Side-chain replacements in a minibinder against a Serpula lacrymans DUF4219 protein

The starting design was a helical minibinder of 78 residues, modelled against the DUF4219 domain-containing protein of Serpula lacrymans var. lacrymans. All structures and outcomes here were computed and describe predicted interface quality, with no measurements behind them.

Target sequence: MSDSDPKFNLLSGTNYPQWSGEMQAWLMTKELWRLVSGTDKCPVTDAEAQEKCVLRAEKAAGTLYLNVTKEQCIHLDGIIHNPVKILEKLAAVHITKKPGTRFNA

Starting binder: SSSAERRKARVDELLARAERARSADEAERLIDQAGDIQKRLSKEDSDRFIDRVYALLEKYGIKEVSVAMAAIGLRHRQ

A model of the two together, with the target as the first chain:
């Protein structure tokens, strides 16, 4: 609980556009969005700075994971530590579909 | 051999392309693609991968890497 944090619904099968915008805004206020979007990168040669960058990325990944419904969590198997991949996977699930995927017909 | 060997071959292919890239940006993108696959491979395979990637980073003067690559490097140092 936090009065300073935005309140929004967990990601479900029906609310991706609203959820993605709200999650982006929240991650921006936590200075995590640039890591999640891939815009900011981690240093190679400064091991201490690299470790701090990885820990911030893991904080972002945990935030994403905790803000999706249990149904959506099963899509994140094997990528829970990678916020860039989490965001990419959720976009792939909710935006681009292959034959056999249907929206309300 | 199964999906692990196909993933290793794909990683090798991507890094070979990075070695022949025409720009640092192209090499960086190829390194990132290889890293995405490498994360599913064994730690022994990570050691060889990291050595090859660091040679590429030096060749192209790249000082920063994606979160995913940094995580692979951090795990390697443990």
């Amino acid at each position: 609980m936090s009065d300073s944090d935005p309140k929004f619904n967990l990601l479900s099968g029906t609310n991706y556009p609203q959820w993605s915008g709200e999650m982006q805004a929240w991650l921006m206020t936590k200075e995590l969005w640039r890591l999640v979007s891939g815009t900011d990168k981690c240093p190679v040669t400064d091991a201490e700075a690299q470790e701090k960058c990885v820990l911030r990325a893991e904080k972002a990944a945990g935030t994403l994971y905790l803000n999706v419904t249990k149904e959506q969590c099963i899509h994140l198997d094997g990528i829970i530590h990678n916020p860039v991949k989490i965001l990419e996977k959720l976009a792939a699930v909710h935006i681009t579909k292959k034959p056999g995927t249907r929206f309300n017909a | 051999s199964s999906s692990a060997e196909r993933r290793k071959a794909r990683v090798d292919e991507l890094l070979a392309r990075a070695e022949r890239a025409r720009s640092a940006d192209e090499a960086e993108r190829l390194i990132d693609q290889a890293g995405d696959i490498q994360k599913r491979l064994s730690k022994e395979d990570s050691d060889r991968f990291i050595d090859r990637v660091y040679a590429l980073l030096e060749k192209y003067g790249i000082k920063e890497v994606s979160v995913a690559m940094a995580a692979i490097g951090l795990r390697h140092r443990q």

The binder's loop at Lys63, Glu64 and Val65 lay along the target loop from Lys41 to Val44, joined to it by backbone hydrogen bonds. Binder helix 4 rested against a mostly helical target surface that included Leu35, Gln50, Val54 and Ala57. From binder helix 2, Glu28 and Asp36 formed salt bridges with target Lys41 and Lys85, respectively. Each round began from the best design so far, the incumbent, and was judged against it.

1. The first replacement was Val65 to Lys, at a binder loop residue that shared a backbone hydrogen bond with target Cys42 and leaned on target Val44. It was predicted to diminish binding severely. The variant could not be placed reliably, but a long, charged side chain was probably a poor partner for that nonpolar valine.

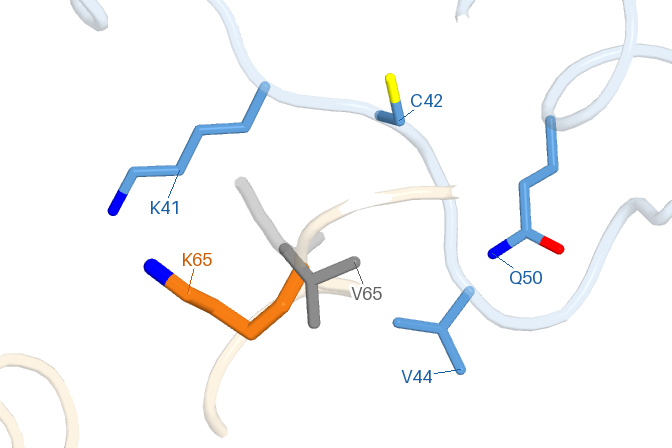
Val65 to Lys overlaid on the incumbent's pose, with the old side chain gray, the new one orange, and target Lys41, Cys42, Val44 and Gln50 blue. In every panel, a dashed line is a polar contact in that particular model; the text goes by what most predictions agree on, which may be fewer bonds.

2. Ala71 to Leu enlarged a helix 4 residue that only grazed target Val54. The calculation strongly disfavored it, and no trustworthy complex emerged. The alanine may have occupied a gap too narrow for leucine, so its light contact need not have meant spare room.

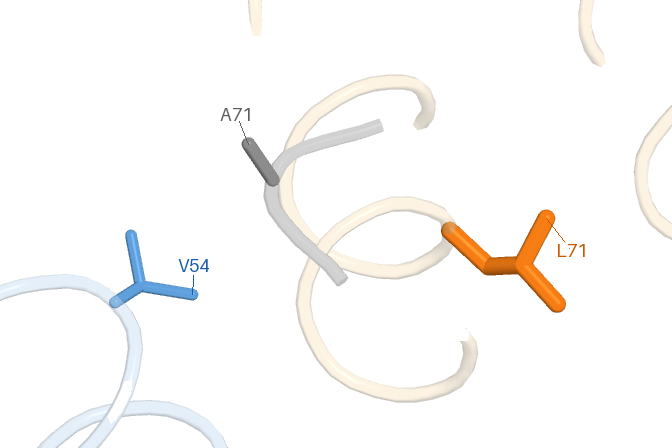
Ala71 to Leu on the incumbent's pose, beside target Val54.

3. Glu28 to Ser changed the helix 2 residue that formed a salt bridge with target Lys41. This variant outperformed the start in silico and became the incumbent. Ser28 hydrogen-bonded to the same lysine, while binder Asp32 took over the salt bridge. Binder Lys39 and Ala70 gained hydrogen bonds to target Gly78 and Gln50, respectively, and binder Tyr54 left target Val44. The shorter side chain may have let the lysine settle against Asp32, one helical turn along.

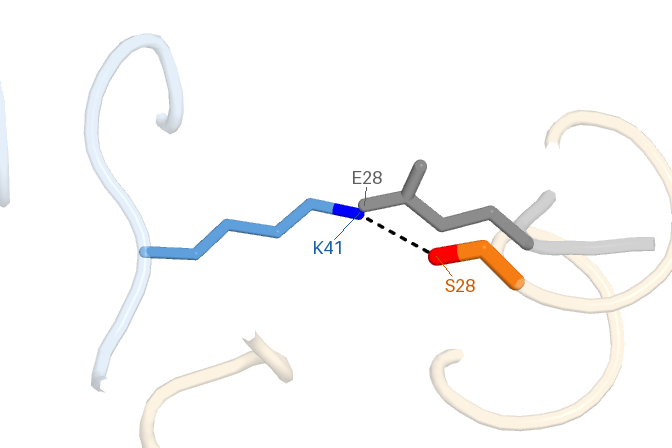
Glu28 to Ser, with target Lys41.

4. This round combined Lys63 to Trp, Val65 to Glu and Arg77 to Thr. The two loop residues had paired through their backbones with target Val44 and Cys42, and the arginine had hydrogen-bonded to target Gln50. The combination was far inferior by the score, with no dependable binding geometry. A charge at position 65 was a plausible cause, although the three effects could not be separated.

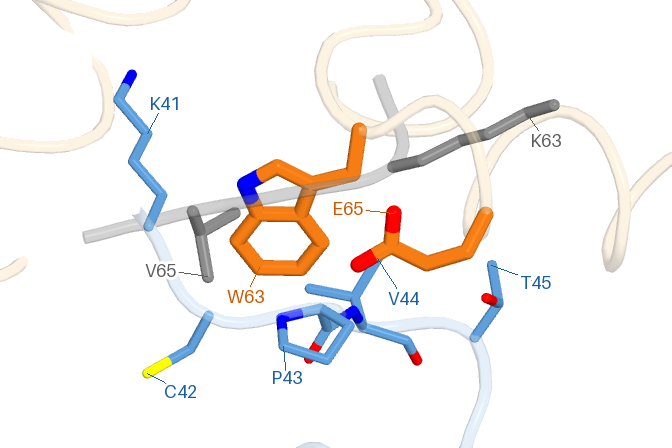
Lys63 to Trp and Val65 to Glu on the incumbent's pose, along target Lys41 to Thr45.

5. Lys39 to Ser, Lys63 to Ile and Val65 to Leu came together, at binder residues that had hydrogen-bonded to the backbones of target Gly78, Val44 and Cys42, respectively. The set was expected to hurt binding badly. Its placement was too uncertain to yield contacts. Keeping position 65 nonpolar was thus insufficient in this company, but leucine itself could not be singled out.

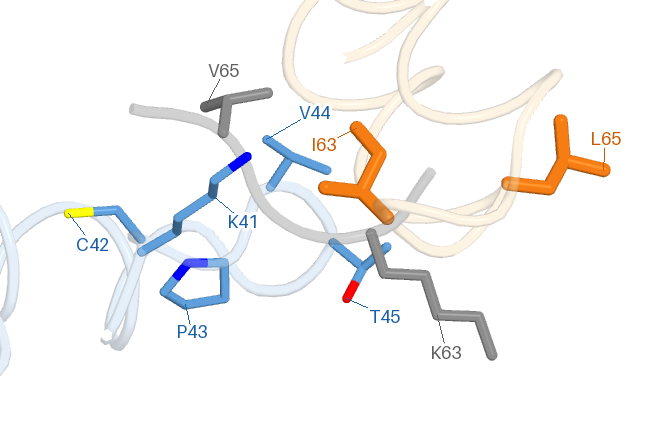
Val65 to Leu and Lys63 to Ile on the incumbent's pose, along target Lys41 to Thr45.

6. Val67 to Phe put an aromatic ring on helix 4, where valine had nestled against target Leu35 and Ala57. The variant underperformed by a wide margin in silico and had no well-defined docking position. The ring probably needed more space than this nonpolar patch offered.

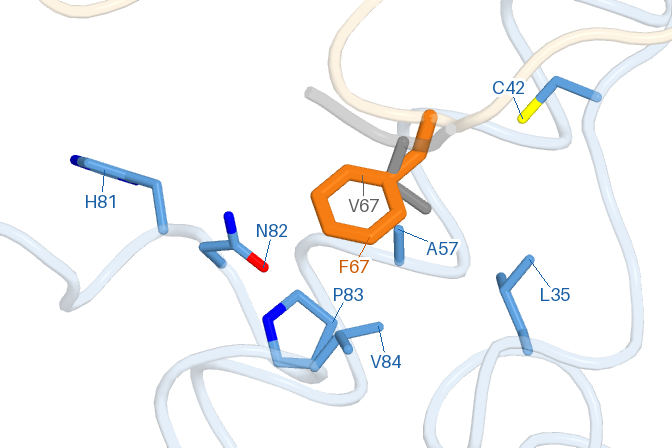
Val67 to Phe, with target Leu35, Cys42, Ala57 and His81 to Val84.

7. Val65 to Glu was next tried alone, at the binder residue adjoining target Cys42 and Val44. A large drop in binding was predicted, and the model gave no credible arrangement of the chains. This replacement therefore needed no help from its round 4 companions, likely because a carboxylate is costly to strip of water beside a nonpolar surface.

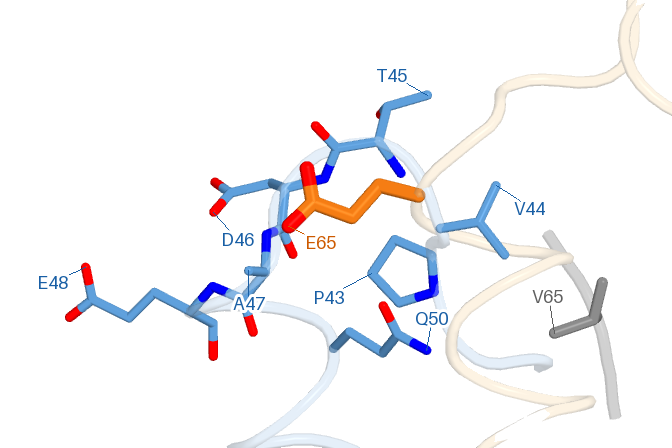
Val65 to Glu on the incumbent's pose, near target Pro43 to Glu48 and Gln50.

8. Gly73 to Met added a side chain where helix 4 had only brushed target Gln50. It was predicted to boost binding greatly and joined Ser28 in the incumbent. The methionine lay against Gln50, although the hydrogen bonds that binder Lys39 and Ala70 had gained in round 3 disappeared. It probably filled vacant space, and replacing a flexible glycine may also have steadied the helix.

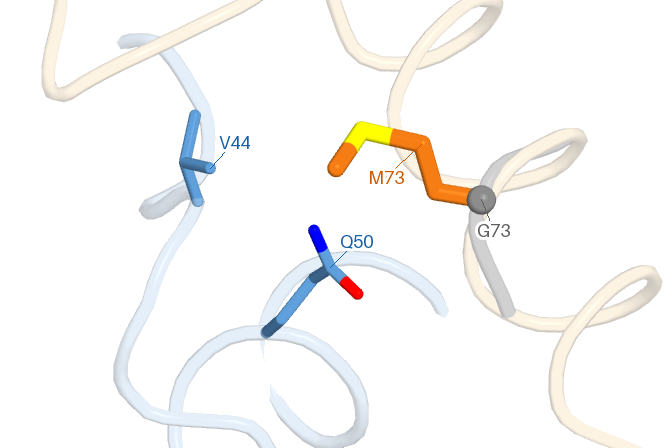
Gly73 to Met, with target Val44 and Gln50.

9. Val67 to Met lengthened a binder side chain that by then touched target Leu35, Cys42 and Ala57. The calculation disfavored it. Methionine kept Ala57 but traded Leu35 and Cys42 for target Pro83 and Val84, suggesting that it overshot the patch valine had filled. New contacts from binder Leu74 to target Gln50 and from binder Arg77 to the backbone of target Val44 did not compensate.

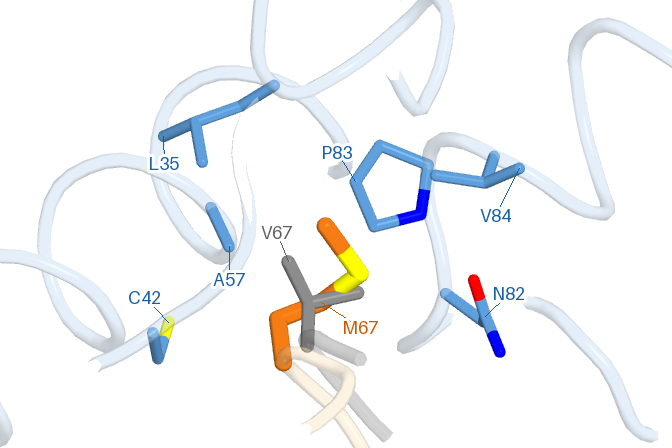
Val67 to Met, with target Leu35, Cys42, Ala57, Pro83 and Val84.

10. Leu74 to Val shortened a helix 4 residue resting on target Glu51 and Val54. The result was about level by the score, so the incumbent stayed. Valine held those neighbors and also met target Gln50, which suggested that either aliphatic side chain could cover this surface.

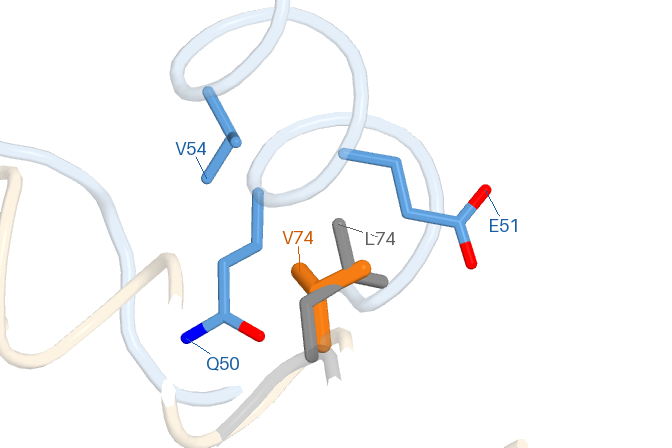
Leu74 to Val, with target Gln50, Glu51 and Val54.

11. Ile62 to Trp altered a binder loop residue in marginal contact with target Val44. It was expected to hurt binding substantially. No reliable pose was available to explain why, though the bulky indole may have distorted the adjoining stretch that paired with the target backbone.

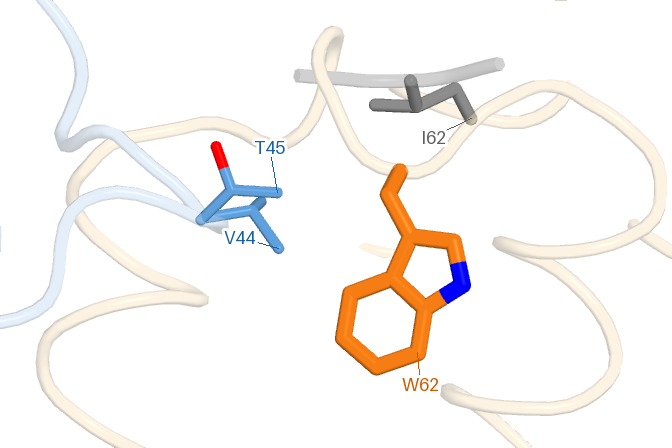
Ile62 to Trp on the incumbent's pose, near target Val44 and Thr45.

12. Asp32 to Ser replaced the helix 2 carboxylate paired with target Lys41. The variant was far inferior by the score and could not be docked with confidence. Serine cannot form a salt bridge, and with binder position 28 already neutral, the lysine had presumably lost its main countercharge.

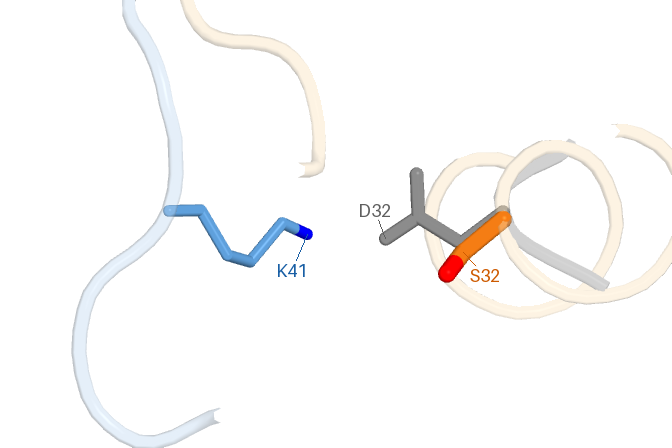
Asp32 to Ser on the incumbent's pose, with target Lys41.

13. Val65 to Asp placed a short acidic residue where the binder met target Cys42 and Val44. It was heavily disfavored by the calculation, and the binding mode was left unresolved. Since aspartate is close to valine in size, charge and lost nonpolar packing seemed a better common explanation at this position than length.

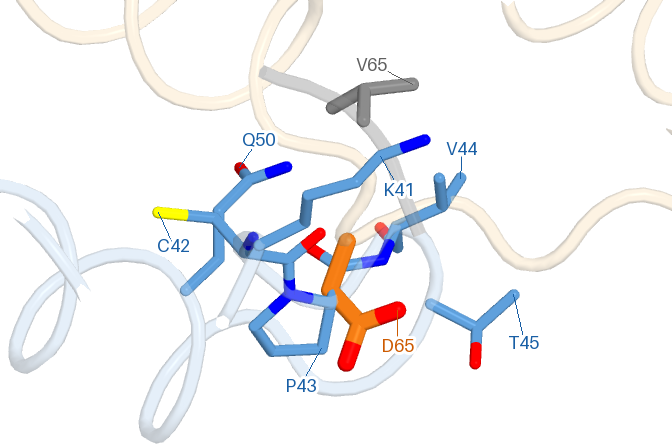
Val65 to Asp on the incumbent's pose, near target Lys41 to Thr45 and Gln50.

14. Ser28 to Met exchanged the binder's hydrogen-bonding partner for target Lys41 for a nonpolar residue. Predicted binding was essentially unchanged, and serine was retained. Methionine made no lasting contact with the target, so the benefit in round 3 probably owed more to removing glutamate than to the serine's hydrogen bond.

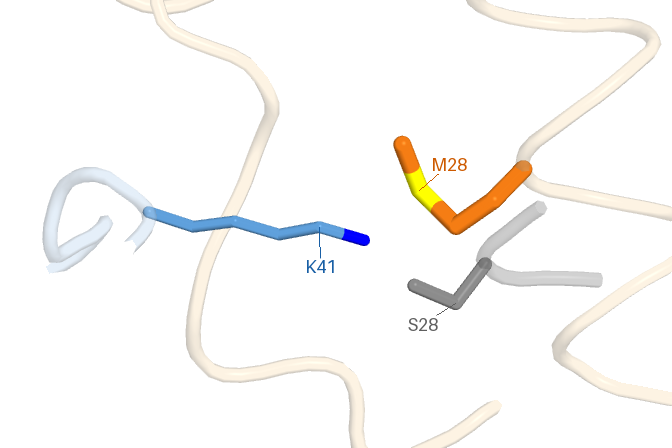
Ser28 to Met, with target Lys41.

15. Asp32 to Met, Asp36 to His and Arg77 to Lys were made together. The binder aspartates had formed salt bridges with target Lys41 and Lys85, and the arginine had hydrogen-bonded to target Gln50. The variant underperformed badly in silico. Met32 and His36 had no stable target partners and Lys77 merely skimmed target Ala47, although contacts appeared elsewhere with target Thr45 and Gln50. Lost charge pairing was a likely contributor, consistent with round 12, but the individual shares were unknown.

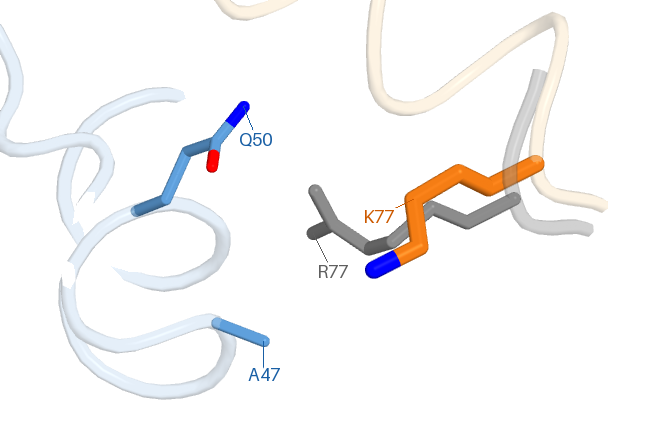
Arg77 to Lys, with target Ala47 and Gln50.

16. Val67 to Leu added a carbon to the binder side chain seated among target Leu35, Cys42 and Ala57. This was predicted to diminish binding sharply. Leucine stayed on Ala57 and reached target Val54, Asn82 and Pro83, but like methionine it gave up Leu35 and Cys42. The site apparently required a compact shape as well as nonpolar chemistry.

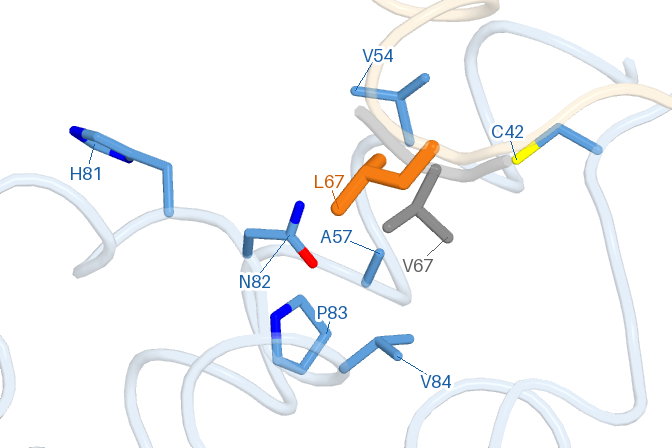
Val67 to Leu, with target Cys42, Val54, Ala57, Asn82 and Pro83.

17. This round joined Arg40 to Tyr, Val67 to Pro and Leu74 to Val. The arginine had scarcely reached target Gly78 and Ile79, the valine had sat on target Leu35, Cys42 and Ala57, and the leucine on target Glu51 and Val54. The calculation favored the combination, and all three replacements were kept. Pro67 preserved the valine's contacts and added target Val84, Val74 added target Gln50, and Tyr40 had no persistent target contact. Binder Ala71 settled against target Val54, while binder Asp36 exchanged its salt bridge with target Lys85 for a hydrogen bond to target Asn82. Proline's compact ring may have suited the patch, and Leu74 to Val alone had been neutral, but no variant isolated the proline or the tyrosine.

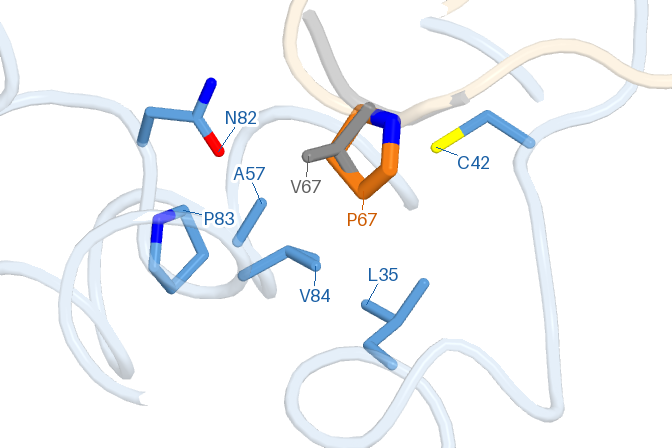
Val67 to Pro, with target Leu35, Cys42, Ala57 and Asn82 to Val84.

The best design overall came from round 17 and carried Glu28 to Ser, Arg40 to Tyr, Val67 to Pro, Gly73 to Met and Leu74 to Val. It was far superior to the start by the score, and its interface was predicted with confidence.

Final binder: SSSAERRKARVDELLARAERARSADEASRLIDQAGDIQKYLSKEDSDRFIDRVYALLEKYGIKEVSPAMAAIMVRHRQ

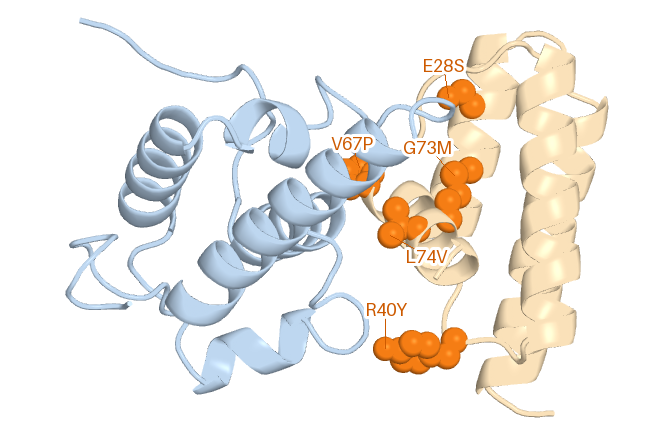
The whole final complex, with the target pale blue, the binder pale orange and the side chains that differ from the start as orange spheres.

Against this target, the predictions favored a binder loop at positions 63 to 65 that paired with the backbone of target Cys42 and Val44, with valine at 65. On helix 4 they favored a compact nonpolar residue at 67, valine or proline, against target Leu35, Cys42 and Ala57. Further along, they preferred alanine at 71 beside target Val54 and methionine at 73 against target Gln50, and accepted leucine or valine at 74.

Among the polar contacts, the calculation favored aspartate at binder position 32 opposite target Lys41, with an uncharged residue at 28. Binder Asp36 and Arg77 supplied hydrogen bonds to target Asn82 and Gln50, though neither was changed alone. The changes to avoid, by these predictions, were a charge of either sign at 65, added bulk at 62, 67 or 71, and loss of the carboxylate at 32.